Stepwise mutation of a minibinder against a Chitinophaga lipid-binding putative hydrolase

Target, a lipid-binding putative hydrolase from Chitinophaga (possibly a single domain): MITIMHKRYLTGILMAAAFVFSFSSCKKELPVVGNTAVVKMAGTWWVTMSLNGAPQLAGKHAKINTFNATADDGKELWIQDTGDLGFGFQSKANVNLADLTFTATNAKDVNSAATVTITAGKVFTGQGKSKGGHVTDSIYMELQISSNPGNKYVVSGILRTKFDEDDY

Starting minibinder: DDKEFRKSLKIAFKNAGISEAKFEWAFDMLAQFPKAYKAVKSIMKGMDPNSKKAKKLAKAVLKEAEEYSKANN

In silico complex, binder last:
Amino acid sequence: MITIMHKRYLTGILMAAAFVFSFSSCKKELPVVGNTAVVKMAGTWWVTMSLNGAPQLAGKHAKINTFNATADDGKELWIQDTGDLGFGFQSKANVNLADLTFTATNAKDVNSAATVTITAGKVFTGQGKSKGGHVTDSIYMELQISSNPGNKYVVSGILRTKFDEDDY
Amino acid sequence: DDKEFRKSLKIAFKNAGISEAKFEWAFDMLAQFPKAYKAVKSIMKGMDPNSKKAKKLAKAVLKEAEEYSKANN
């Protein structure tokens, strides 16, 4: 009885935690990005990808995310493709806040045995234009994934705005 | 304390067989959501990080972080 009651109580706690995650996401608990050392480089980005000048994904825009690492010292940033680019990687990059650049060298993907290499990563404050013509930031990087050896992808685009007409 | 919470949750993740890299990612995902972070922290506060309960919590946190990321792409 104690084991069964303990399991029910634990299940209720886990369901409550899961509900808070899902409910907060549905009920406007948005990521808080504005108070971190990497705020200028964090967000959701609409990007396209090419390989040797040839558009990938039929030229469709993909979403990627960047966000703060726990150290919050301005030296690390998470780069995340949840699947839109076709890789599904989450890896850390090294950041230089003085010029808003980022790099990764054989950084471990948290989802696989693959590694992620990013060269020429940079955020350009105010130099992007959204789909609807709003000024926003732009991003550029060159991406290699060890599961696709020999392929160096160019990934570039703009910081997602709050405006619905700007979403692809 | 936030450092104590992170250390305890890390132990639970390790005991659940989840890689350190996945823990770091999941924790940093959770940290983006103050209400969820506080809820998990509160649950973890009275919990032995080596318990079966802590392992189940670690797996639930990872699952929710992964599902949120997928749903909001």
């Amino acid at each position: 009885m104690i084991t069964i009651m303990h399991k029910r109580y634990l299940t209720g706690i886990l369901m409550a935690a899961a509900f808070v995650f899902s409910f907060s996401s549905c009920k406007k608990e948005l990521p808080v990005v504005g108070n971190t050392a990497v705020v200028k480089m964090a967000g959701t980005w609409w990007v396209t990808m090419s390989l040797n000048g040839a558009p990938q994904l039929a030229g469709k825009h993909a979403k990627i995310n960047t966000f703060n690492a726990t150290a919050d010292d301005g030296k690390e940033l998470w780069i995340q493709d949840t699947g839109d680019l076709g890789f599904g990687f989450q890896s850390k990059a090294n950041v230089n806040l003085a010029d808003l650049t980022f790099t990764a060298t054989n950084a471990k993907d948290v989802n696989s045995a693959a590694t992620v290499t990013i060269t020429a990563g940079k955020v350009f404050t105010g130099q992007g234009k959204s789909k609807g013509g709003h000024v926003t930031d732009s991003i550029y990087m060159e991406l290699q994934i060890s599961s696709n050896p020999g392929n160096k992808y160019v990934v570039s685009g703009i910081l997602r705005t709050k405006f619905d007409e700007d979403d692809y | 304390d936030d450092k104590e919470f992170r250390k305890s949750l890390k132990i639970a993740f390790k005991n659940a067989g989840i890689s350190e890299a996945k823990f770091e990612w999941a924790f940093d995902m959770l940290a983006q959501f103050p209400k969820a972070y506080k809820a998990v922290k509160s649950i973890m506060k009275g919990m032995d990080p080596n318990s079966k309960k802590a392992k189940k919590l670690a797996k639930a946190v990872l699952k929710e972080a992964e599902e949120y990321s997928k749903a909001n792409n």

All structures and effects reported here come from computed predictions, not from measurement.

Step 1. K53E/S69Q changes two residues in binder helix 4. The starting design, which serves as the first parent, cannot be placed reliably on the target, so neither residue has known contacts. The variant ranks lower and is dropped. Its placement is just as uncertain, leaving no structural explanation.

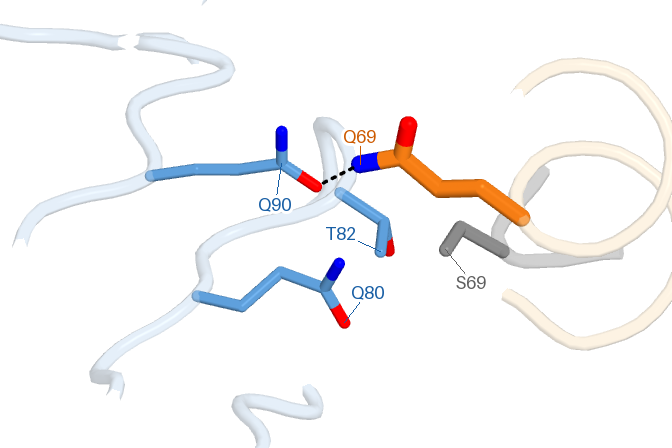
S69Q near target Q80, T82 and Q90, with the old side chain gray, the new one orange and target residues blue. Each close-up shows one of several predicted models, with close polar atoms joined by dashes; the text goes by what most predictions agree on, which may be fewer bonds.

Step 2. K53Y/K56L replaces two helix 4 lysines, neither with an assignable contact, by an aromatic and an aliphatic residue. The ranking is essentially unchanged, and the parent stays. Trading charge for hydrophobic surface here does not yield a defined binding mode.

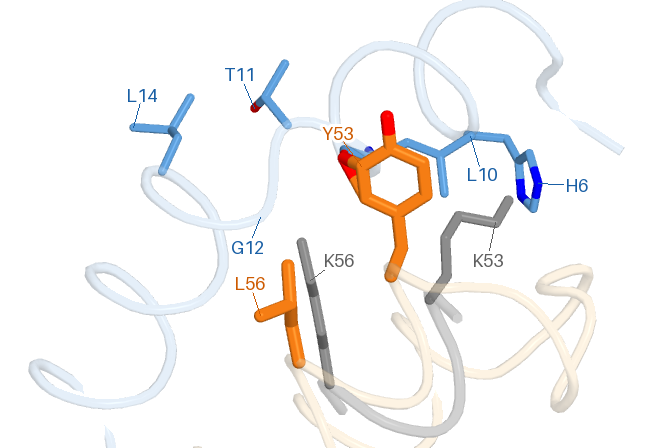
K53Y/K56L with target H6, L10, T11, G12 and L14.

Step 3. E64A shortens an acidic side chain in helix 4, again with no known partner. The calculation is indifferent to the mutation, which is not kept. The binder's position on the target remains unresolved.

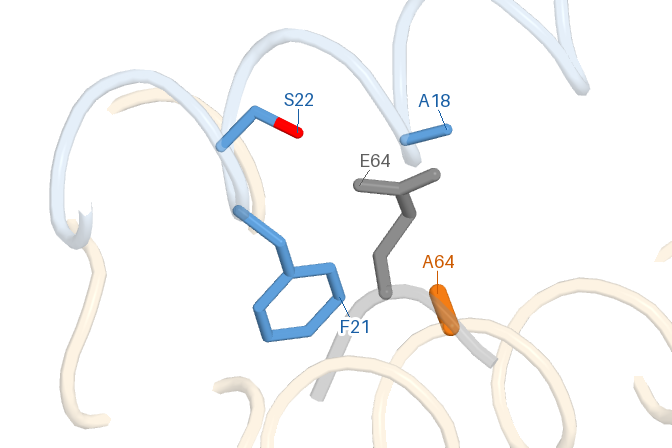
E64A beside target A18, F21 and S22.

Step 4. F33Q/A39N puts polar amides in the loop after binder helix 2 and in helix 3, where the old residues have no established contacts. The pair is disfavored by the calculation and discarded. Without a reliable complex for either design, the cause cannot be traced.

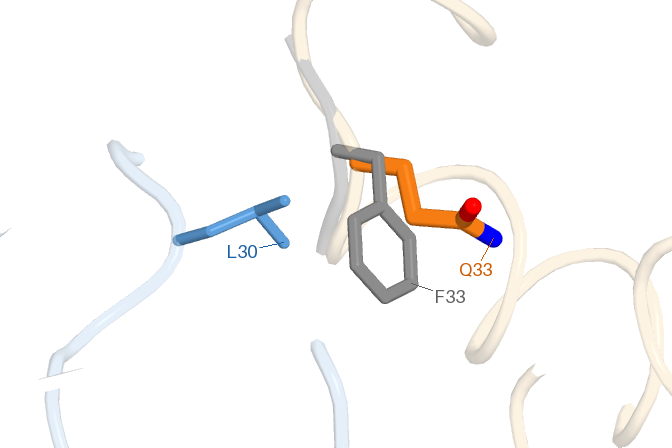
F33Q near target L30, with the parent overlaid on the variant's pose.

Step 5. R6Y/E20K removes a positive charge from helix 1 and reverses a negative one in helix 2, at positions whose partners are still unknown. The variant ranks far higher and becomes the parent. The binder now has a defined position, with Y6 against T70 in a target loop and K20 making no consistent contact. The tyrosine ring may cover the threonine better than arginine can, while K20 could act through overall charge or helix stability. The two effects cannot be separated.

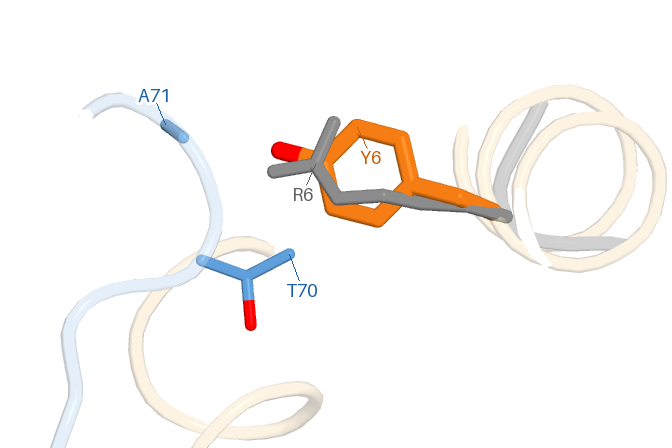
R6Y with target T70 and A71.

Step 6. S69V replaces a helix 4 serine that hydrogen-bonds to target Q80. The mutation is predicted to strengthen binding and is carried forward. The binder repositions, and both V69 and its neighbor N72 rest on target T82. Binder W25 loses a hydrogen bond to target Q90, while binder L30 and Q32 leave target F21 and P31, respectively. A compact nonpolar contact with the threonine, together with the new placement, apparently outweighs these losses.

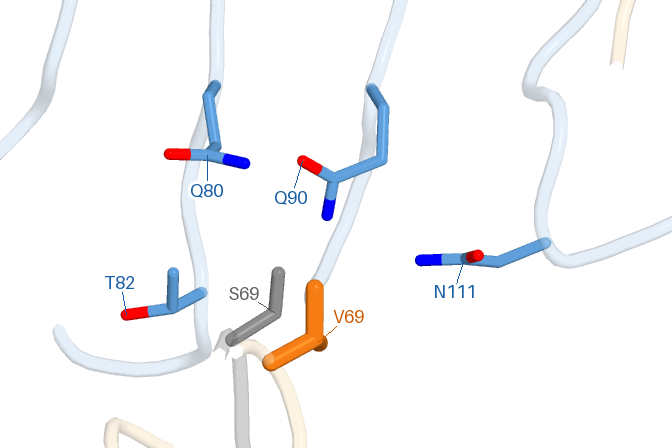
S69V among target Q80, T82, Q90 and N111.

Step 7. F27Y adds a hydroxyl to a helix 2 ring that lies against target T70. The variant ranks level with the parent and is not adopted. Although the binder moves, Y27 still meets T70, suggesting that the ring supplies the contact and the hydroxyl adds little.

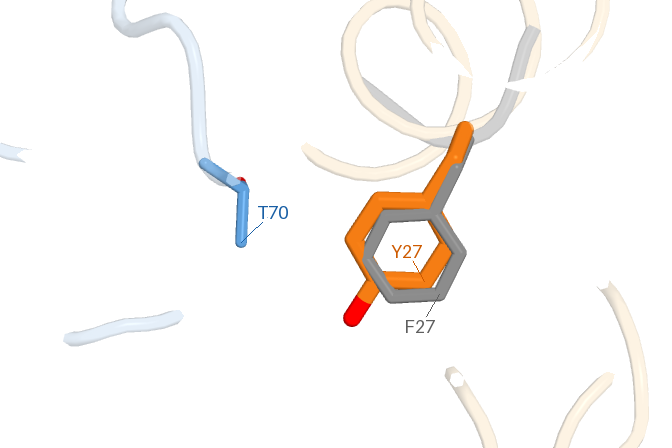
F27Y next to target T70.

Step 8. F33G/K53T removes a loop side chain that touches target L30 and replaces a helix 4 lysine with no regular partner. The calculation strongly disfavors the pair, so the parent is retained. The complex is no longer well defined. Losing the ring and loosening the loop with glycine is a plausible cause, though K53T may contribute.

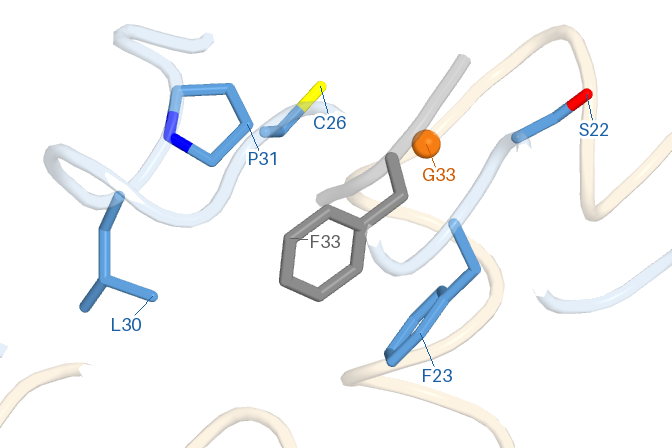
F33G with target S22, F23, C26, L30 and P31.

Step 9. A21L/E64A enlarges a helix 2 alanine that only grazes target W78 and V110, and again shortens E64, which has no persistent contact. This variant ranks higher and is the new parent. In an adjusted pose, L21 reaches target K108 and V110, A64 meets F21 in a target helix, and binder E24 gains contact with target A71. Leucine probably fills space that alanine leaves open, and A64 may let helix 4 approach the aromatic ring. E64A alone is neutral in step 3, but that parent has no settled position, so the credit here remains undivided.

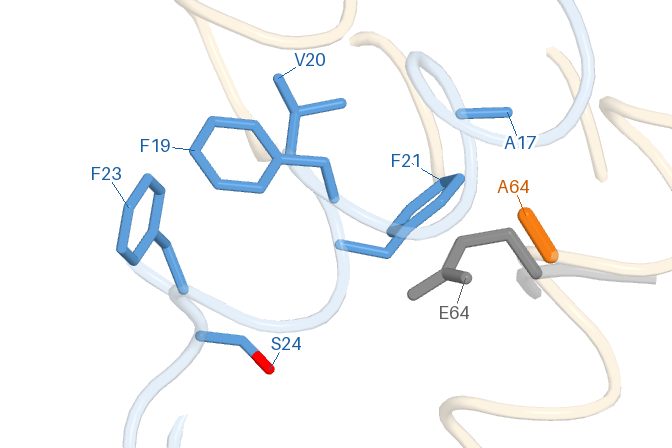
E64A with target A17, F19, V20, F21, F23 and S24.

Step 10. M29N/V61I alters a helix 2 methionine lying on target F67 and a helix 4 valine that brushes target F21. Predicted binding weakens, and the pair is rejected. N29 still touches F67, but I61 has no lasting partner. Binder W25 gains a hydrogen bond to target Q80 and binder P34 reaches target V32, while binder F33 and Y68 lose target L30 and binder N72 loses target K28. A short polar amide may suit F67 less well than methionine does, although neither mutation is tested alone.

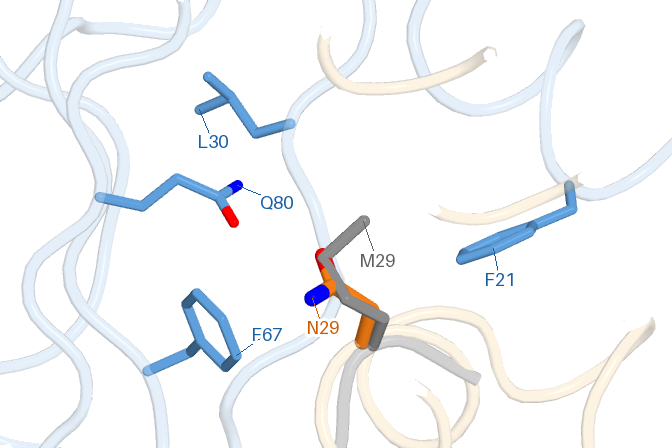
M29N among target F21, L30, F67 and Q80.

Step 11. E24Q/D28F removes two acidic groups from helix 2. E24 touches target A71 and forms a salt bridge with target K92. D28 sits among target F67, A69, T70 and W78, hydrogen-bonding to W78 and to both the side chain and backbone of T70. The variant ranks far lower and is discarded. It has no dependable docking position. Phenylalanine cannot accept those hydrogen bonds and may be too bulky, while glutamine cannot form the salt bridge, so both losses could matter.

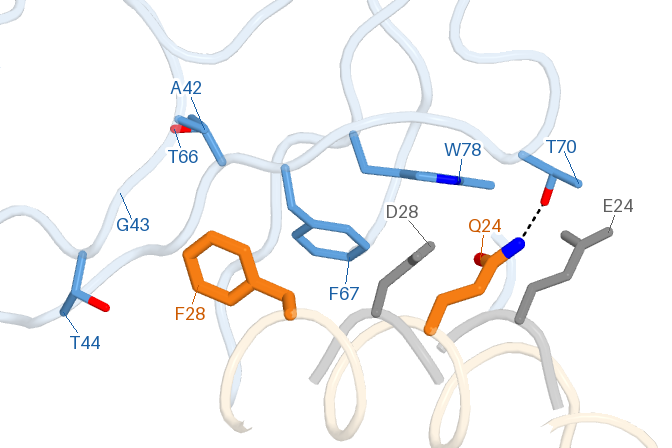
E24Q/D28F with target residues including T66, F67, T70 and W78.

Step 12. Q32D shortens and charges a helix 2 residue that contacts target L30 and F67. The mutation is predicted to weaken binding, and Q32 stays. D32 keeps only F67. Binder P34 picks up target V32, but binder F33 loses target L30 and P31, and binder Y68 also loses L30. A short carboxylate is probably a poor match for this nonpolar patch, where glutamine offers greater reach without a charge.

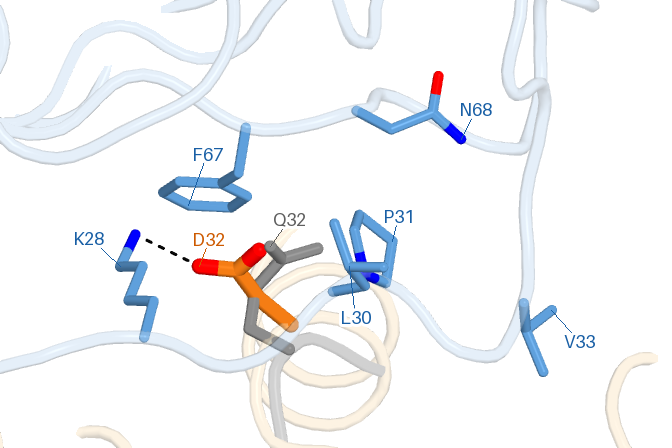
Q32D among target K28, L30, P31, V33, F67 and N68.

Step 13. L21M/V69S replaces the leucine resting on target K108 and V110 and reverts the valine on target T82. The calculation disfavors the combination, which is not kept. M21 adds target D109 to the leucine's partners, and S69 again hydrogen-bonds to target Q80. Binder Q32 forms a backbone hydrogen bond with target V32, which binder P34 also touches, but binder E24 loses target A71 and binder F33 and Y68 lose target L30. The result agrees with the preference for valine in step 6, leaving the effect of methionine unclear.

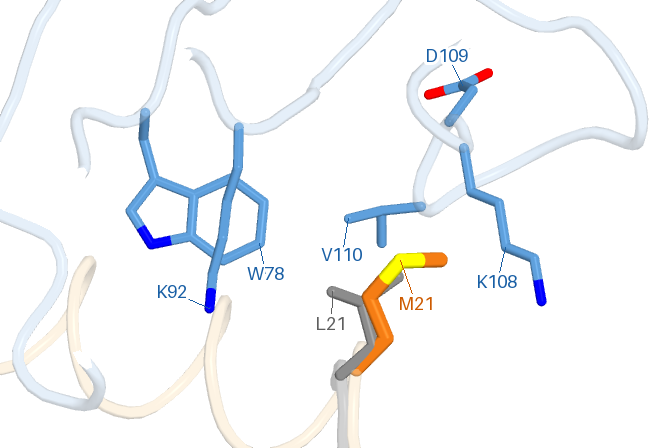
L21M with target W78, K92, K108, D109 and V110.

Step 14. K22R/E24A changes two helix 2 residues: K22 touches target V110, and E24 contacts target A71 and pairs with target K92. The variant ranks lower and is set aside. R22 preserves the V110 contact, whereas A24 only skims target W78. The missing salt bridge is the likelier cause, consistent with step 11, though both steps include a second mutation.

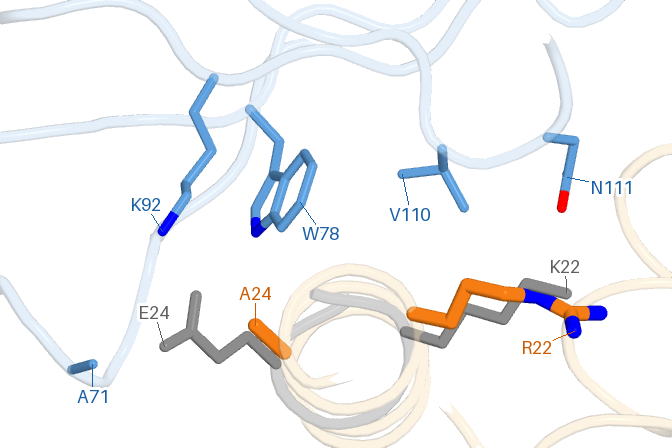
K22R/E24A with target A71, W78, K92, V110 and N111.

Step 15. A65Q/N73Y enlarges a helix 4 alanine in faint contact with target F21, and the terminal asparagine, whose hydrogen bond to target K28 involves the backbone. A large drop in predicted binding follows, and the parent stands. The binder is displaced, with Q65 just reaching target V20 and Y73 lying on target T82 and G83. Binder F33 and Y68 leave target L30, and binder N72 leaves target K28. Either larger side chain may push helix 4 away from this target loop.

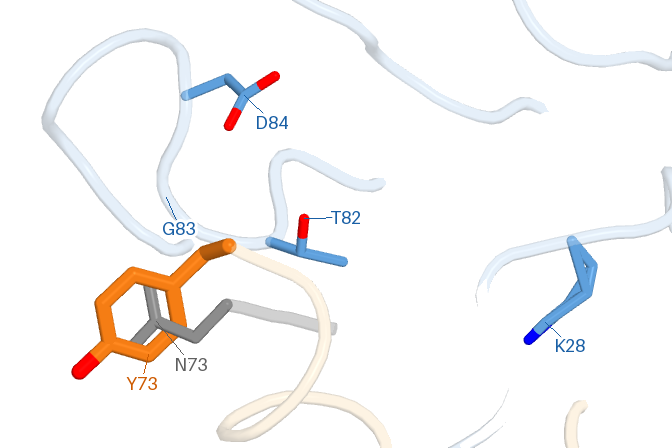
N73Y with target K28, T82, G83 and D84.

Step 16. F27L/D28I puts aliphatic residues in place of the ring on target T70 and the aspartate that hydrogen-bonds to target T70 and W78. The pair is strongly disfavored and dropped. No reliable complex is predicted. As in step 11, a nonpolar residue at position 28 cannot make the aspartate's hydrogen bonds, a likely shared cause, although F27L may add to the loss.

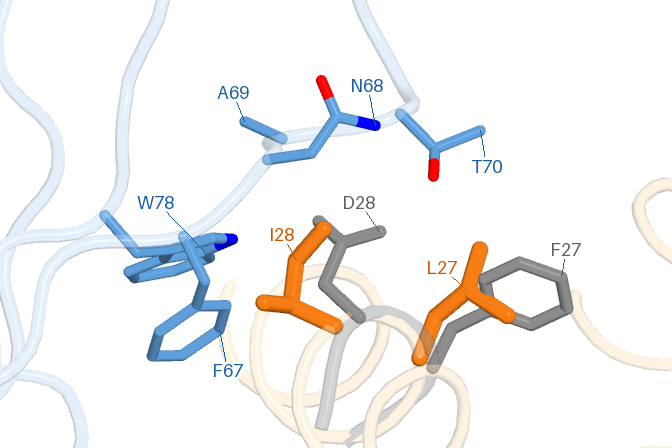
F27L/D28I overlaid on the parent's pose, with target F67, N68, A69, T70 and W78.

Step 17. L57W enlarges a helix 4 leucine that has no stable contact with the target. The ranking hardly moves, and L57 is retained. W57 reaches I13 in a target helix, but this contact, perhaps too peripheral, brings no apparent benefit.

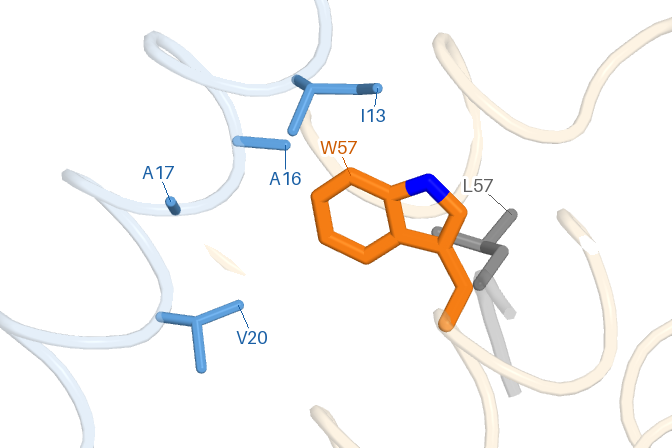
L57W near target I13, A16, A17 and V20.

The best design is the parent from step 9, which carries R6Y/E20K/A21L/E64A/S69V. It ranks far higher than the starting design, and its interface is predicted with confidence.

Final minibinder: DDKEFYKSLKIAFKNAGISKLKFEWAFDMLAQFPKAYKAVKSIMKGMDPNSKKAKKLAKAVLKAAEEYVKANN

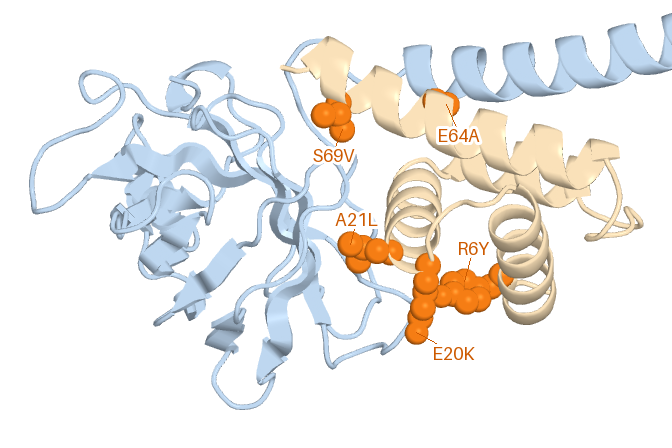
The final complex, with the target pale blue, the binder pale orange and side chains that differ from the start as orange spheres.

Against this target, the predictions favor an interface built on binder helix 2, with two acidic residues. D28 accepts hydrogen bonds from target T70 and W78, and E24 pairs with target K92. Nonpolar side chains surround them: Y6 and an aromatic ring at position 27 on target T70, L21 on target K108 and V110, W25 on target W78, Q90 and V110, and M29 on target F67.

A second patch centers on target L30, met by the uncharged Q32 and the rings of binder F33 and Y68. In helix 4, the calculation favors valine over serine at position 69, facing target T82. The best design also keeps alanines at positions 64 and 65 beside target F21, and N72 and N73 against target K28.

The predictions argue against nonpolar replacements for D28, loss of the charge at position 24 or the ring at position 33, aspartate at position 32, and added bulk at positions 65 and 73 together. Extra hydrogen bonds do not compensate in variants that lose contact with target L30. Only the preferences at positions 32 and 69 rest on single mutations, so those inferred from pairs are less certain.